Researcher: The target is a VOC domain-containing protein, with this sequence: MTVRRAVPDIASRDLERSRSFYTLLGFEEVMRLDGVLGLASPDNPTAQVLLMDAGVPEAVRPDMSVEVEDVDAVHAAVVSSGAEIVYALRDEPWGVRRFFTRDPDGTVVNVLTHRPTPPAPGAPEG

The starting minibinder is: SSEFDEEEVREEIEELVEEMMKFMLYDYDPEYKNVLVEIILEKVRETGNYENVRKVMGRYFLFLF

Co-folded model of the target and the binder:
Amino acid sequence: MTVRRAVPDIASRDLERSRSFYTLLGFEEVMRLDGVLGLASPDNPTAQVLLMDAGVPEAVRPDMSVEVEDVDAVHAAVVSSGAEIVYALRDEPWGVRRFFTRDPDGTVVNVLTHRPTPPAPGAPEG
Amino acid sequence: SSEFDEEEVREEIEELVEEMMKFMLYDYDPEYKNVLVEIILEKVRETGNYENVRKVMGRYFLFLF
Repeated sequence: MTVRRAVPDIASRDLERSRSFYTLLGFEEVMRLDGVLGLASPDNPTAQVLLMDAGVPEAVRPDMSVEVEDVDAVHAAVVSSGAEIVYALRDEPWGVRRFFTRDPDGTVVNVLTHRPTPPAPGAPEG
Repeated sequence: SSEFDEEEVREEIEELVEEMMKFMLYDYDPEYKNVLVEIILEKVRETGNYENVRKVMGRYFLFLF
């Protein structure tokens, strides 16, 4: 089981002020939606932060997102440990498979993998 | 009028989906990208927000999680 990325999900009361701050540190804006900004280092693309508008209503909002190679294996290990599952393991229509769990200090962690396409003629070697 | 708005909006959605895929460091199947574009376009039609695609995507689609 391998972690590929760990991205802080930062709640921001003023996205433009937050973007300006992280730009001073050397991040660049690489994705912009209303209420959501993705920032990354131009020299190290895995050095990322996600800025989220704190004013947007949310049922469940993670504090960080962790991309893993095998979310099913990680989910099984997390369940076996007795850790709380806050958002049940599922496939999202935008191509990720994820669940949320709460660490011993109350931090909500989004654990995800990019779902491979279904097997089909000509699928990439797996 | 929606014909012209729809083509221009589709192109904007495609660009934003490509931004998202680059940020996620994820190799999407090109066929799946087209499915995402159509799903998002359908939500744009439902909301009538042809001029604010970023709002539709940010509010209704949490692509990073």

Modeller: All structures and outcomes here come from computational predictions of the interface, not from measurements.

Researcher: How is binding affected by changing the binder's tyrosine 26 to glutamine, leucine 36 to lysine and methionine 57 to leucine?

Modeller: Its predicted favourability goes down, so the starting design remains the current lead. Loop position 26 still touches target His114, and helical positions 36 and 57 keep target Trp94 and Leu33, with Lys36 adding a hydrogen bond. Binder Met24 loses its backbone bond to target Arg5, which may contribute.

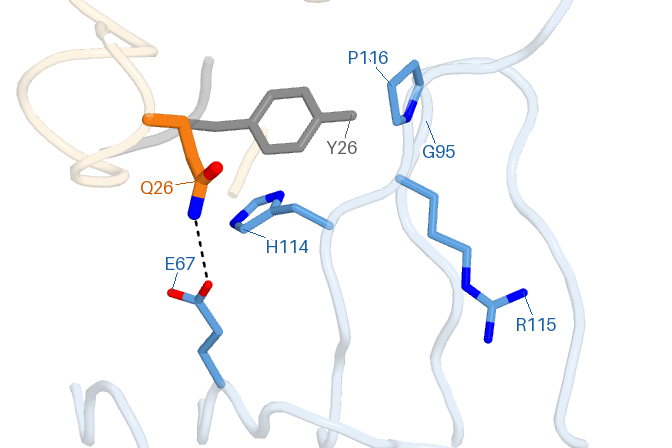
Tyrosine 26 (gray) to glutamine (orange), with target residues including Glu67 and His114 in blue. Each close-up shows one of several predicted models, with close polar atoms joined by dashes; the text counts only contacts that most of the models share.

Researcher: Is binding tighter or looser with methionine 57 to arginine, phenylalanine 63 to tyrosine and phenylalanine 65 to tryptophan?

Modeller: Much looser, by prediction, with no reliable placement of the binder. The originals, in helix 3 and the tail, cover target Leu33, Trp94 and Leu50. Added charge and bulk may suit those greasy surfaces poorly.

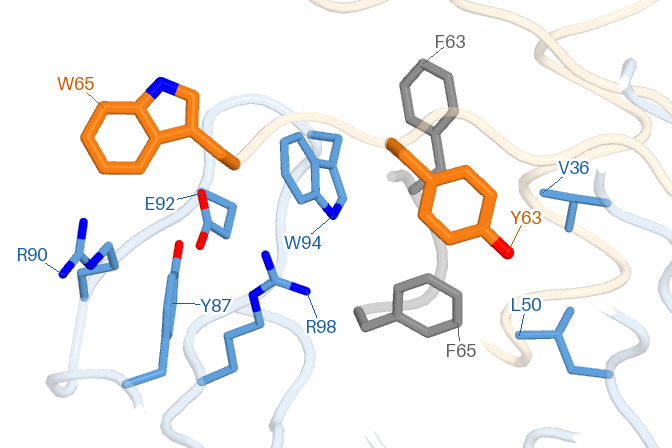
Phenylalanine 65 to tryptophan and phenylalanine 63 to tyrosine, overlaid on the earlier pose near target Leu50, Trp94 and Arg98.

Researcher: What happens with phenylalanine 23 to methionine, leucine 25 to threonine and aspartate 29 to histidine?

Modeller: Predicted binding deteriorates sharply, and the pose becomes uncertain. In helix 1, binder Phe23 lies against target Val30, Met31, Gly38, Gln48 and Leu50, while the following loop's Leu25 meets target Arg5, Pro45 and Thr46. Weakening that packing seems a likelier cause than replacing binder Asp29, which has no steady contact.

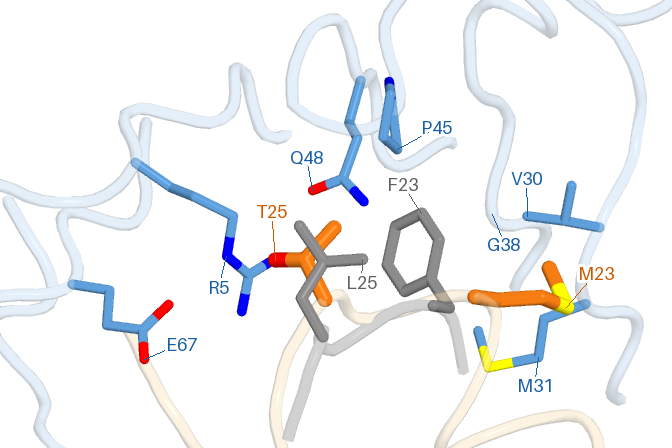
Phenylalanine 23 to methionine and leucine 25 to threonine, overlaid on the earlier pose near target Arg5, Met31 and Gln48.

Researcher: Do methionine 24 to glutamine, phenylalanine 61 to tyrosine and leucine 62 to histidine make a gain-of-binding variant?

Modeller: Yes, it gains predicted binding and becomes the current lead. Two largely idle helix 3 positions engage: Tyr61 rests on target Met31, Leu33, Val36 and Leu50, and His62 hydrogen-bonds to target Asp9 and Arg98 while touching Met52, Arg61 and Pro62. In helix 1, Gln24 trades packing on target His114 for another bond to Arg5. Any of these could contribute.

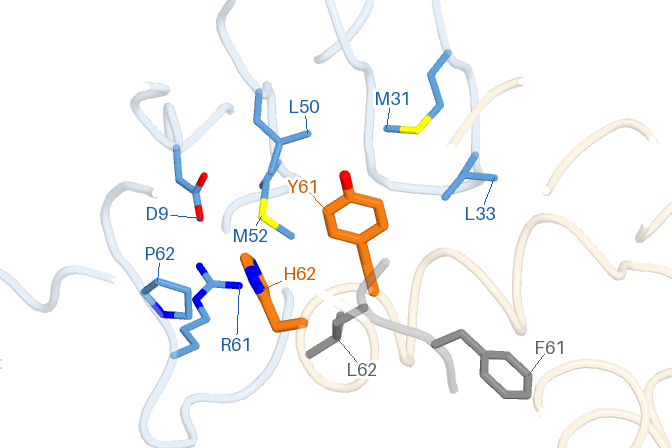
Leucine 62 to histidine and phenylalanine 61 to tyrosine, with target Asp9, Met31, Leu33 and Met52.

Researcher: How does binding respond to leucine 25 to aspartate, lysine 55 to histidine and tyrosine 61 to methionine?

Modeller: Its computed favourability drops steeply, leaving no dependable pose. Aspartate puts charge where leucine covers target Pro45, and methionine removes the ring against target Leu33 and Val36. Either could hurt, as could altering the lysine beside target Asp34.

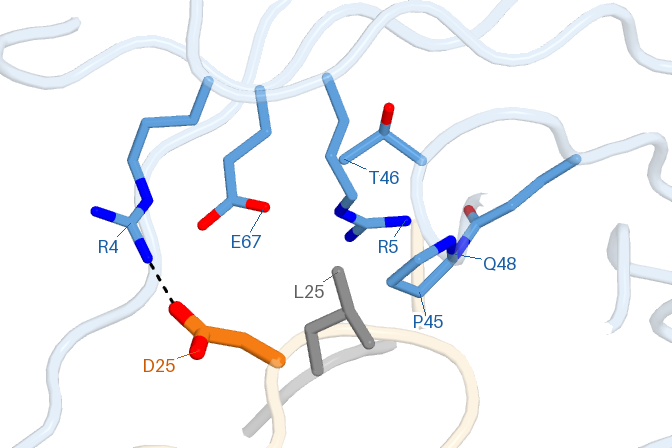
Leucine 25 to aspartate, with target Arg5, Pro45 and Thr46.

Researcher: Is the variant with tyrosine 32 to leucine, leucine 36 to lysine and arginine 54 to glycine tighter or looser?

Modeller: Far looser in the prediction, which cannot place it with confidence. The binder's Tyr32 and Leu36 hold helix 2 against target Trp94, and Arg54 ties helix 3 to target residues 32 to 34. Both patches may suffer, and glycine also tends to destabilize helices.

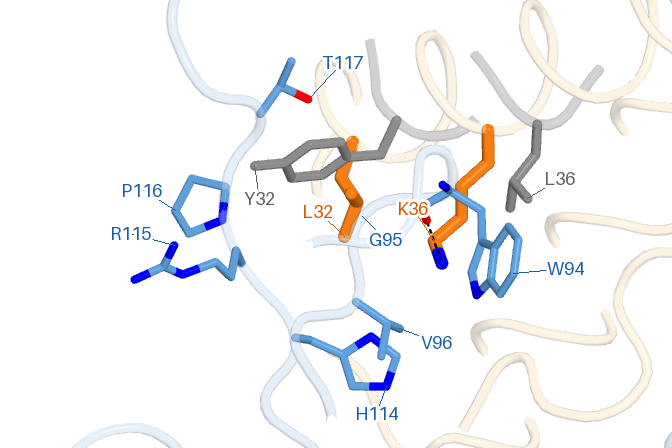
Tyrosine 32 to leucine and leucine 36 to lysine, with target Trp94, Gly95 and Thr117.

Researcher: What happens when the binder carries methionine 20 to isoleucine, tyrosine 32 to glutamine and phenylalanine 65 to aspartate?

Modeller: Binding is expected to deteriorate. In helix 1, Ile20 keeps target Met31, and the terminal Asp65 gains a salt bridge to target Arg5, but binder Gln24 loses its bonds to that arginine. Binder Gln32 still reaches target Trp94 yet gives up Pro93 and Gly95, so the ring's broad coverage may be missed.

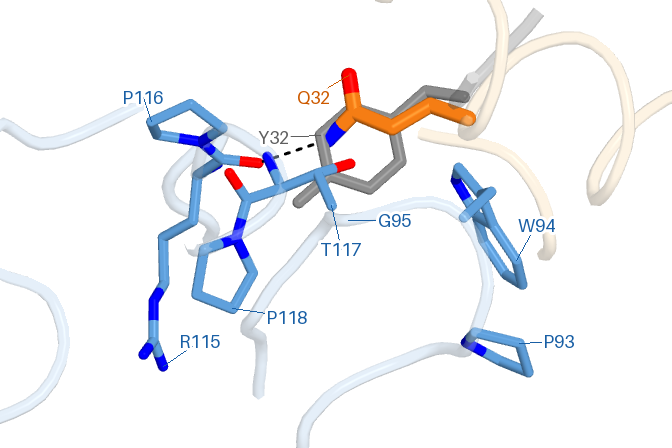
Tyrosine 32 to glutamine, with target Trp94, Arg115 and Pro116.

Researcher: Should aspartate 29 to serine, arginine 54 to glutamate and methionine 57 to tryptophan count as a gain?

Modeller: No, predicted binding falls greatly, and no trustworthy pose emerges. Glutamate would bring negative charge near target Asp34, and tryptophan may crowd target Leu33, where methionine fits. Binder Asp29's contact with target Pro118 is also at stake.

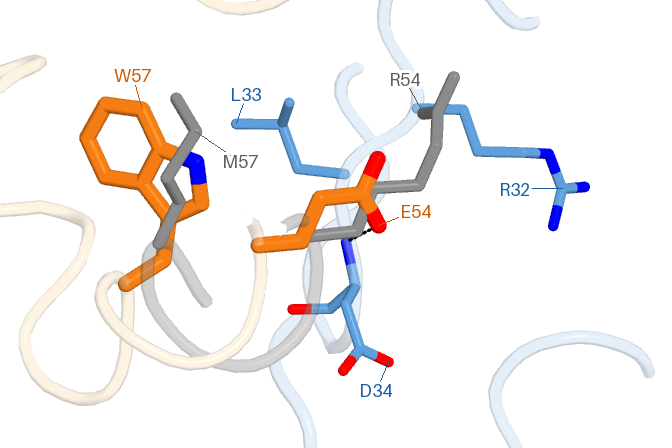
Arginine 54 to glutamate and methionine 57 to tryptophan, with target Arg32, Leu33 and Asp34.

Researcher: How is favourability affected by phenylalanine 23 to tryptophan, tyrosine 28 to lysine and phenylalanine 63 to tyrosine?

Modeller: It is computed to go down. Binder Trp23 keeps phenylalanine's contacts and adds target Val7 and Leu39, while loop position 28 stays off the interface. However, binder Tyr63 loses the backbone bond to target Arg98, and binder Tyr32 its bond to target Thr117. Those losses may outweigh the larger ring's reach.

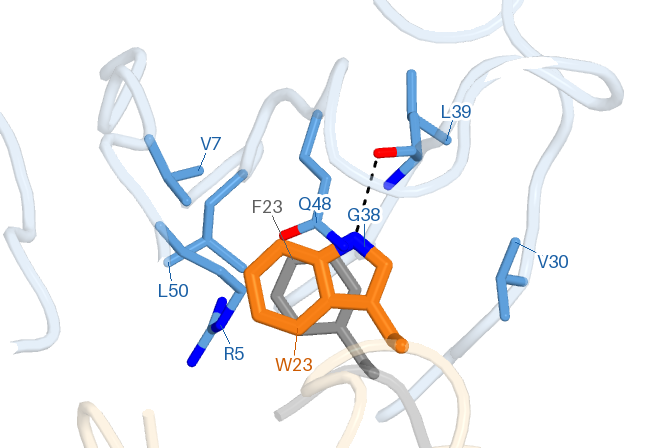
Phenylalanine 23 to tryptophan, with target Val7, Leu39, Gln48 and Leu50.

Researcher: Is binding tighter or looser with aspartate 29 to leucine, glycine 58 to proline and leucine 64 to phenylalanine?

Modeller: Looser, as modelled. Each finds packing: Leu29 on target Pro116, Pro58 on target Asp34 and Gly35, and Phe64 on target Trp94. But proline may strain helix 3, and the binder's Glu19 and Tyr32 lose hydrogen bonds to the target backbone.

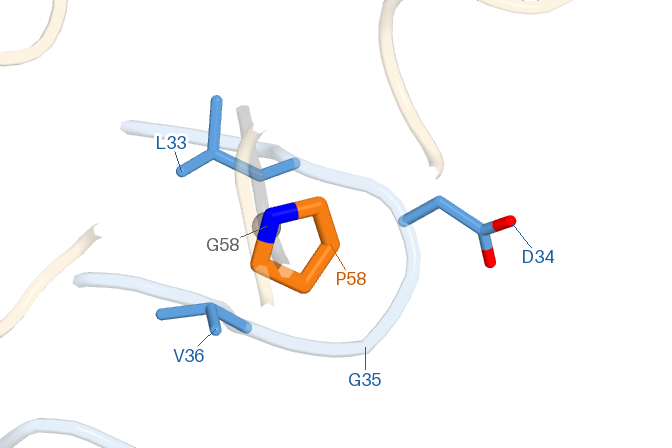
Glycine 58 to proline, with target Asp34 and Gly35.

Researcher: What happens with arginine 54 to lysine alone?

Modeller: Predicted binding deteriorates greatly. Lysine keeps the charge and the backbone pairing with target Asp34, but loses the hydrogen bond to target Arg32's backbone and the packing on Leu33. This suggests that arginine's flat, hydrogen-bonding guanidinium group offers something charge alone cannot.

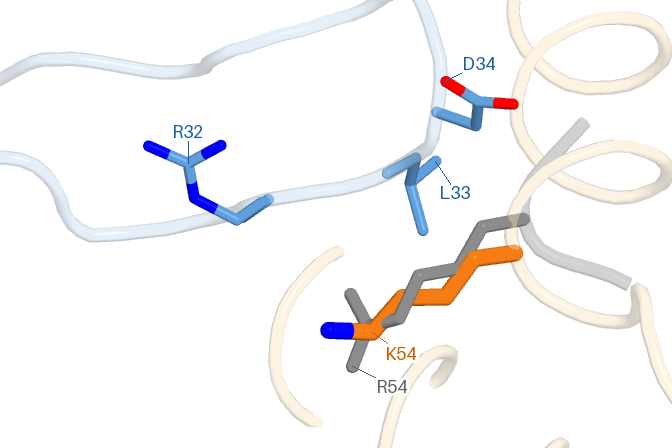
Arginine 54 to lysine, with target Arg32, Leu33 and Asp34.

Researcher: Is lysine 55 to glutamate a gain-of-binding variant?

Modeller: No, it is predicted to lose binding. This helix 3 position still touches target Asp34, but now sets one negative charge beside another, so repulsion is a plausible cause. The binder's Asp29 and Glu31 also let go of target Pro118.

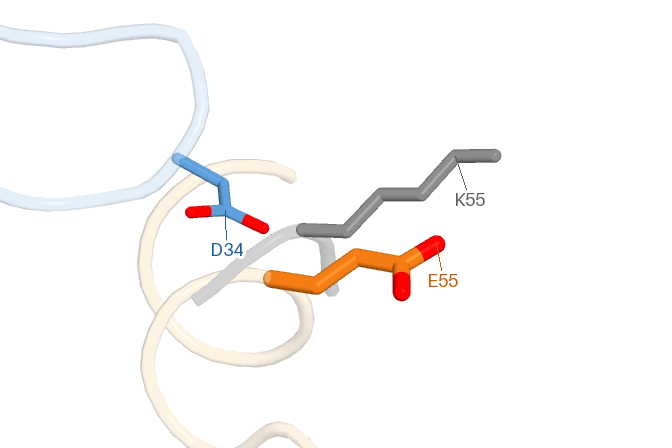
Lysine 55 to glutamate, with target Asp34.

Researcher: How do tyrosine 32 to valine, tyrosine 61 to methionine and histidine 62 to asparagine affect binding?

Modeller: Its predicted favourability goes far down, and the binder shifts position. Its Val32 only grazes target Thr117, Met61 leaves the hydrophobic patch around target Leu33 for Trp94, and Asn62 lacks histidine's bond to target Asp9. These side chains probably cannot fill the space the rings occupy.

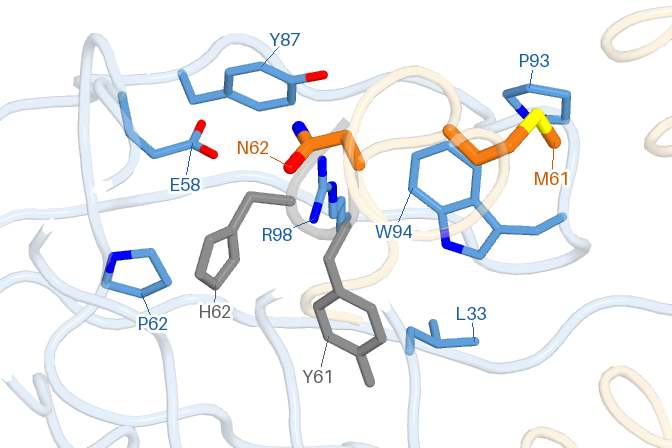
Histidine 62 to asparagine and tyrosine 61 to methionine, with target Leu33, Glu58, Trp94 and Arg98.

Researcher: Relative to the current lead, is lysine 55 to asparagine tighter or looser?

Modeller: Looser, by prediction. Asparagine still touches target Asp34 but offers no opposite charge, and binder Tyr61 slips off target Leu33. Since neutral and acidic replacements both fall short, lysine's positive charge probably helps here.

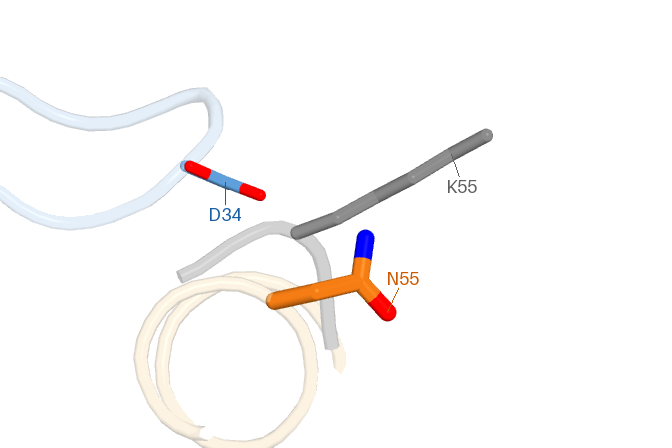
Lysine 55 to asparagine, with target Asp34.

Researcher: What happens with phenylalanine 65 to glutamine?

Modeller: Binding is expected to improve, making this the current lead. The binder's terminal residue keeps its backbone bond to target Arg98 and loses the one to Asn110, while binder Phe23 gains target Leu39. The contacts don't clearly explain the gain. With the terminal ring no longer packing in the previous lead, a polar side chain may simply be more comfortable.

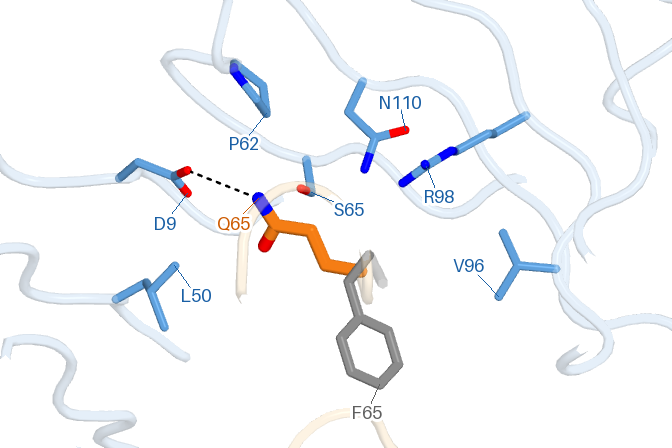
Phenylalanine 65 to glutamine, with target Arg98 and Asn110.

Researcher: Do glutamate 19 to asparagine, leucine 25 to arginine and asparagine 52 to valine bring a gain?

Modeller: No, a large predicted loss, with the pose unresolved. Arginine would put positive charge beside target Arg5. In helix 1, asparagine may be too short to keep glutamate's bond to target Arg32's backbone. The binder's loop residue Asn52 only brushes target Asp34, so it has less contact to lose.

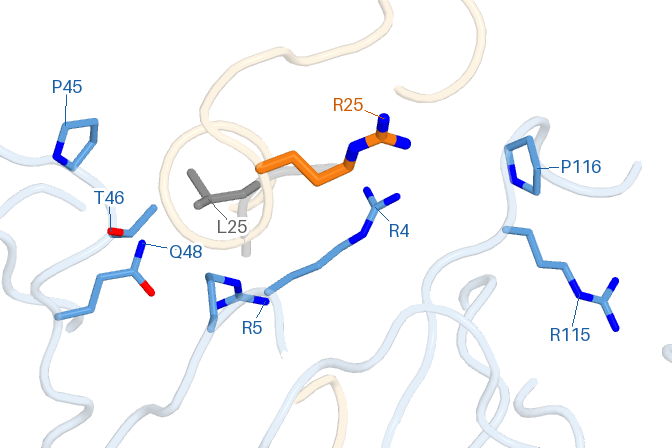
Leucine 25 to arginine, with target Arg4, Arg5 and Pro45.

Researcher: How is favourability affected by methionine 20 to valine, aspartate 29 to asparagine and phenylalanine 63 to methionine?

Modeller: It goes up in the prediction, and all three join the current lead. Binder Val20 keeps target Met31, Met63 keeps the backbone bond to target Arg98, and the loop's Asn29 adds a hydrogen bond to target Thr117. The binder's Gln24 and Leu64 gain backbone bonds to target His114 and Trp94. These bonds may explain the gain, though no single replacement can be credited.

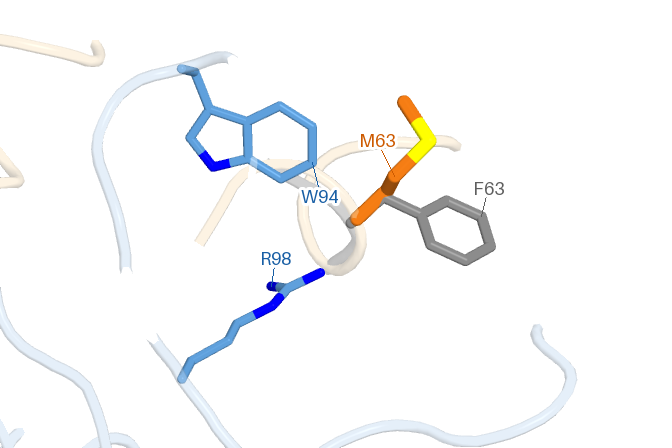
Phenylalanine 63 to methionine, with target Trp94 and Arg98.

Researcher: Is binding tighter or looser with glutamine 24 to asparagine, tyrosine 26 to glutamine and methionine 57 to leucine?

Modeller: Looser, as computed. Binder Asn24 keeps the backbone bond to target Arg5 but loses that to His114. The binder's Gln26 and Leu57 retain their partners, yet its Glu19 and Lys22 lose contact with target residues 30 to 32, suggesting helix 1 sits less snugly.

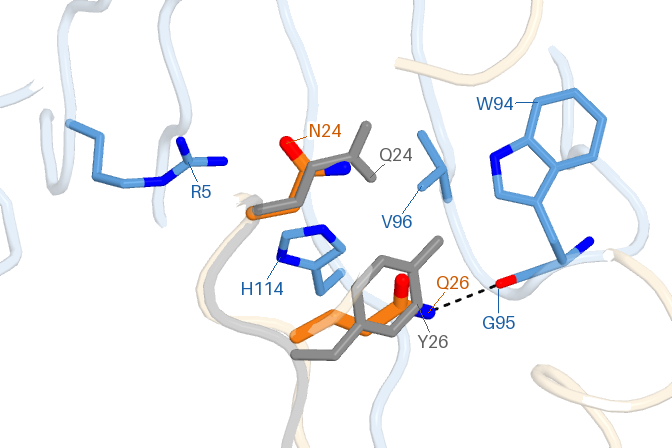
Tyrosine 26 to glutamine and glutamine 24 to asparagine, with target Arg5, Trp94 and His114.

Researcher: Which design comes out best overall?

Modeller: The one carrying Val20, Gln24, Asn29, Tyr61, His62, Met63 and Gln65. Its predicted binding is far better than the starting design's, and its interface is modelled with confidence. Its sequence is: SSEFDEEEVREEIEELVEEVMKFQLYDYNPEYKNVLVEIILEKVRETGNYENVRKVMGRYYHMLQ

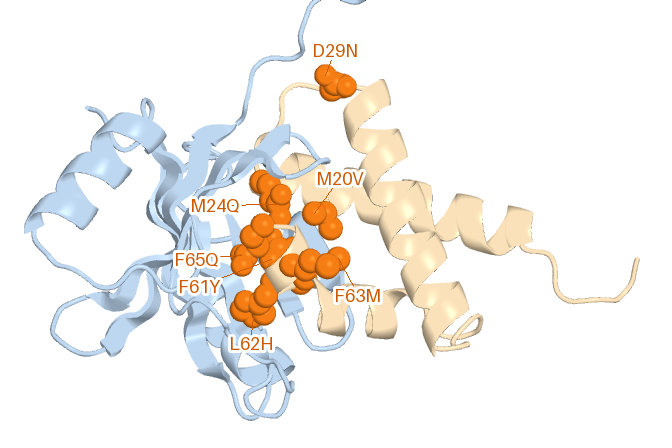
The final complex, with the target pale blue, the binder pale orange and side chains that differ from the start as orange spheres.

Researcher: What does this target want from a binder?

Modeller: The predictions favour hydrophobic cover over the target strands bearing Met31, Leu33 and Leu50, supplied by aromatic rings at binder positions 23 and 61, with Val20 and Met57 alongside. They also favour binder Leu25 against target Pro45, and binder Tyr32 and its aliphatic helix 2 neighbours around target Trp94. Binder His62 reaches target Met52 and Arg61, while backbone hydrogen bonds secure target Arg5 and Arg98. Most of these preferences are inferred from combined replacements.

The clearest evidence comes from single replacements, which favour arginine at binder position 54 for bonding to the target backbone, lysine at 55 beside target Asp34, and glutamine over phenylalanine at 65. The predictions disfavour acidic side chains near target Asp34 and, less certainly, either charge at binder position 25, proline within helix 3, and removing the rings at 23, 26, 32 or 61.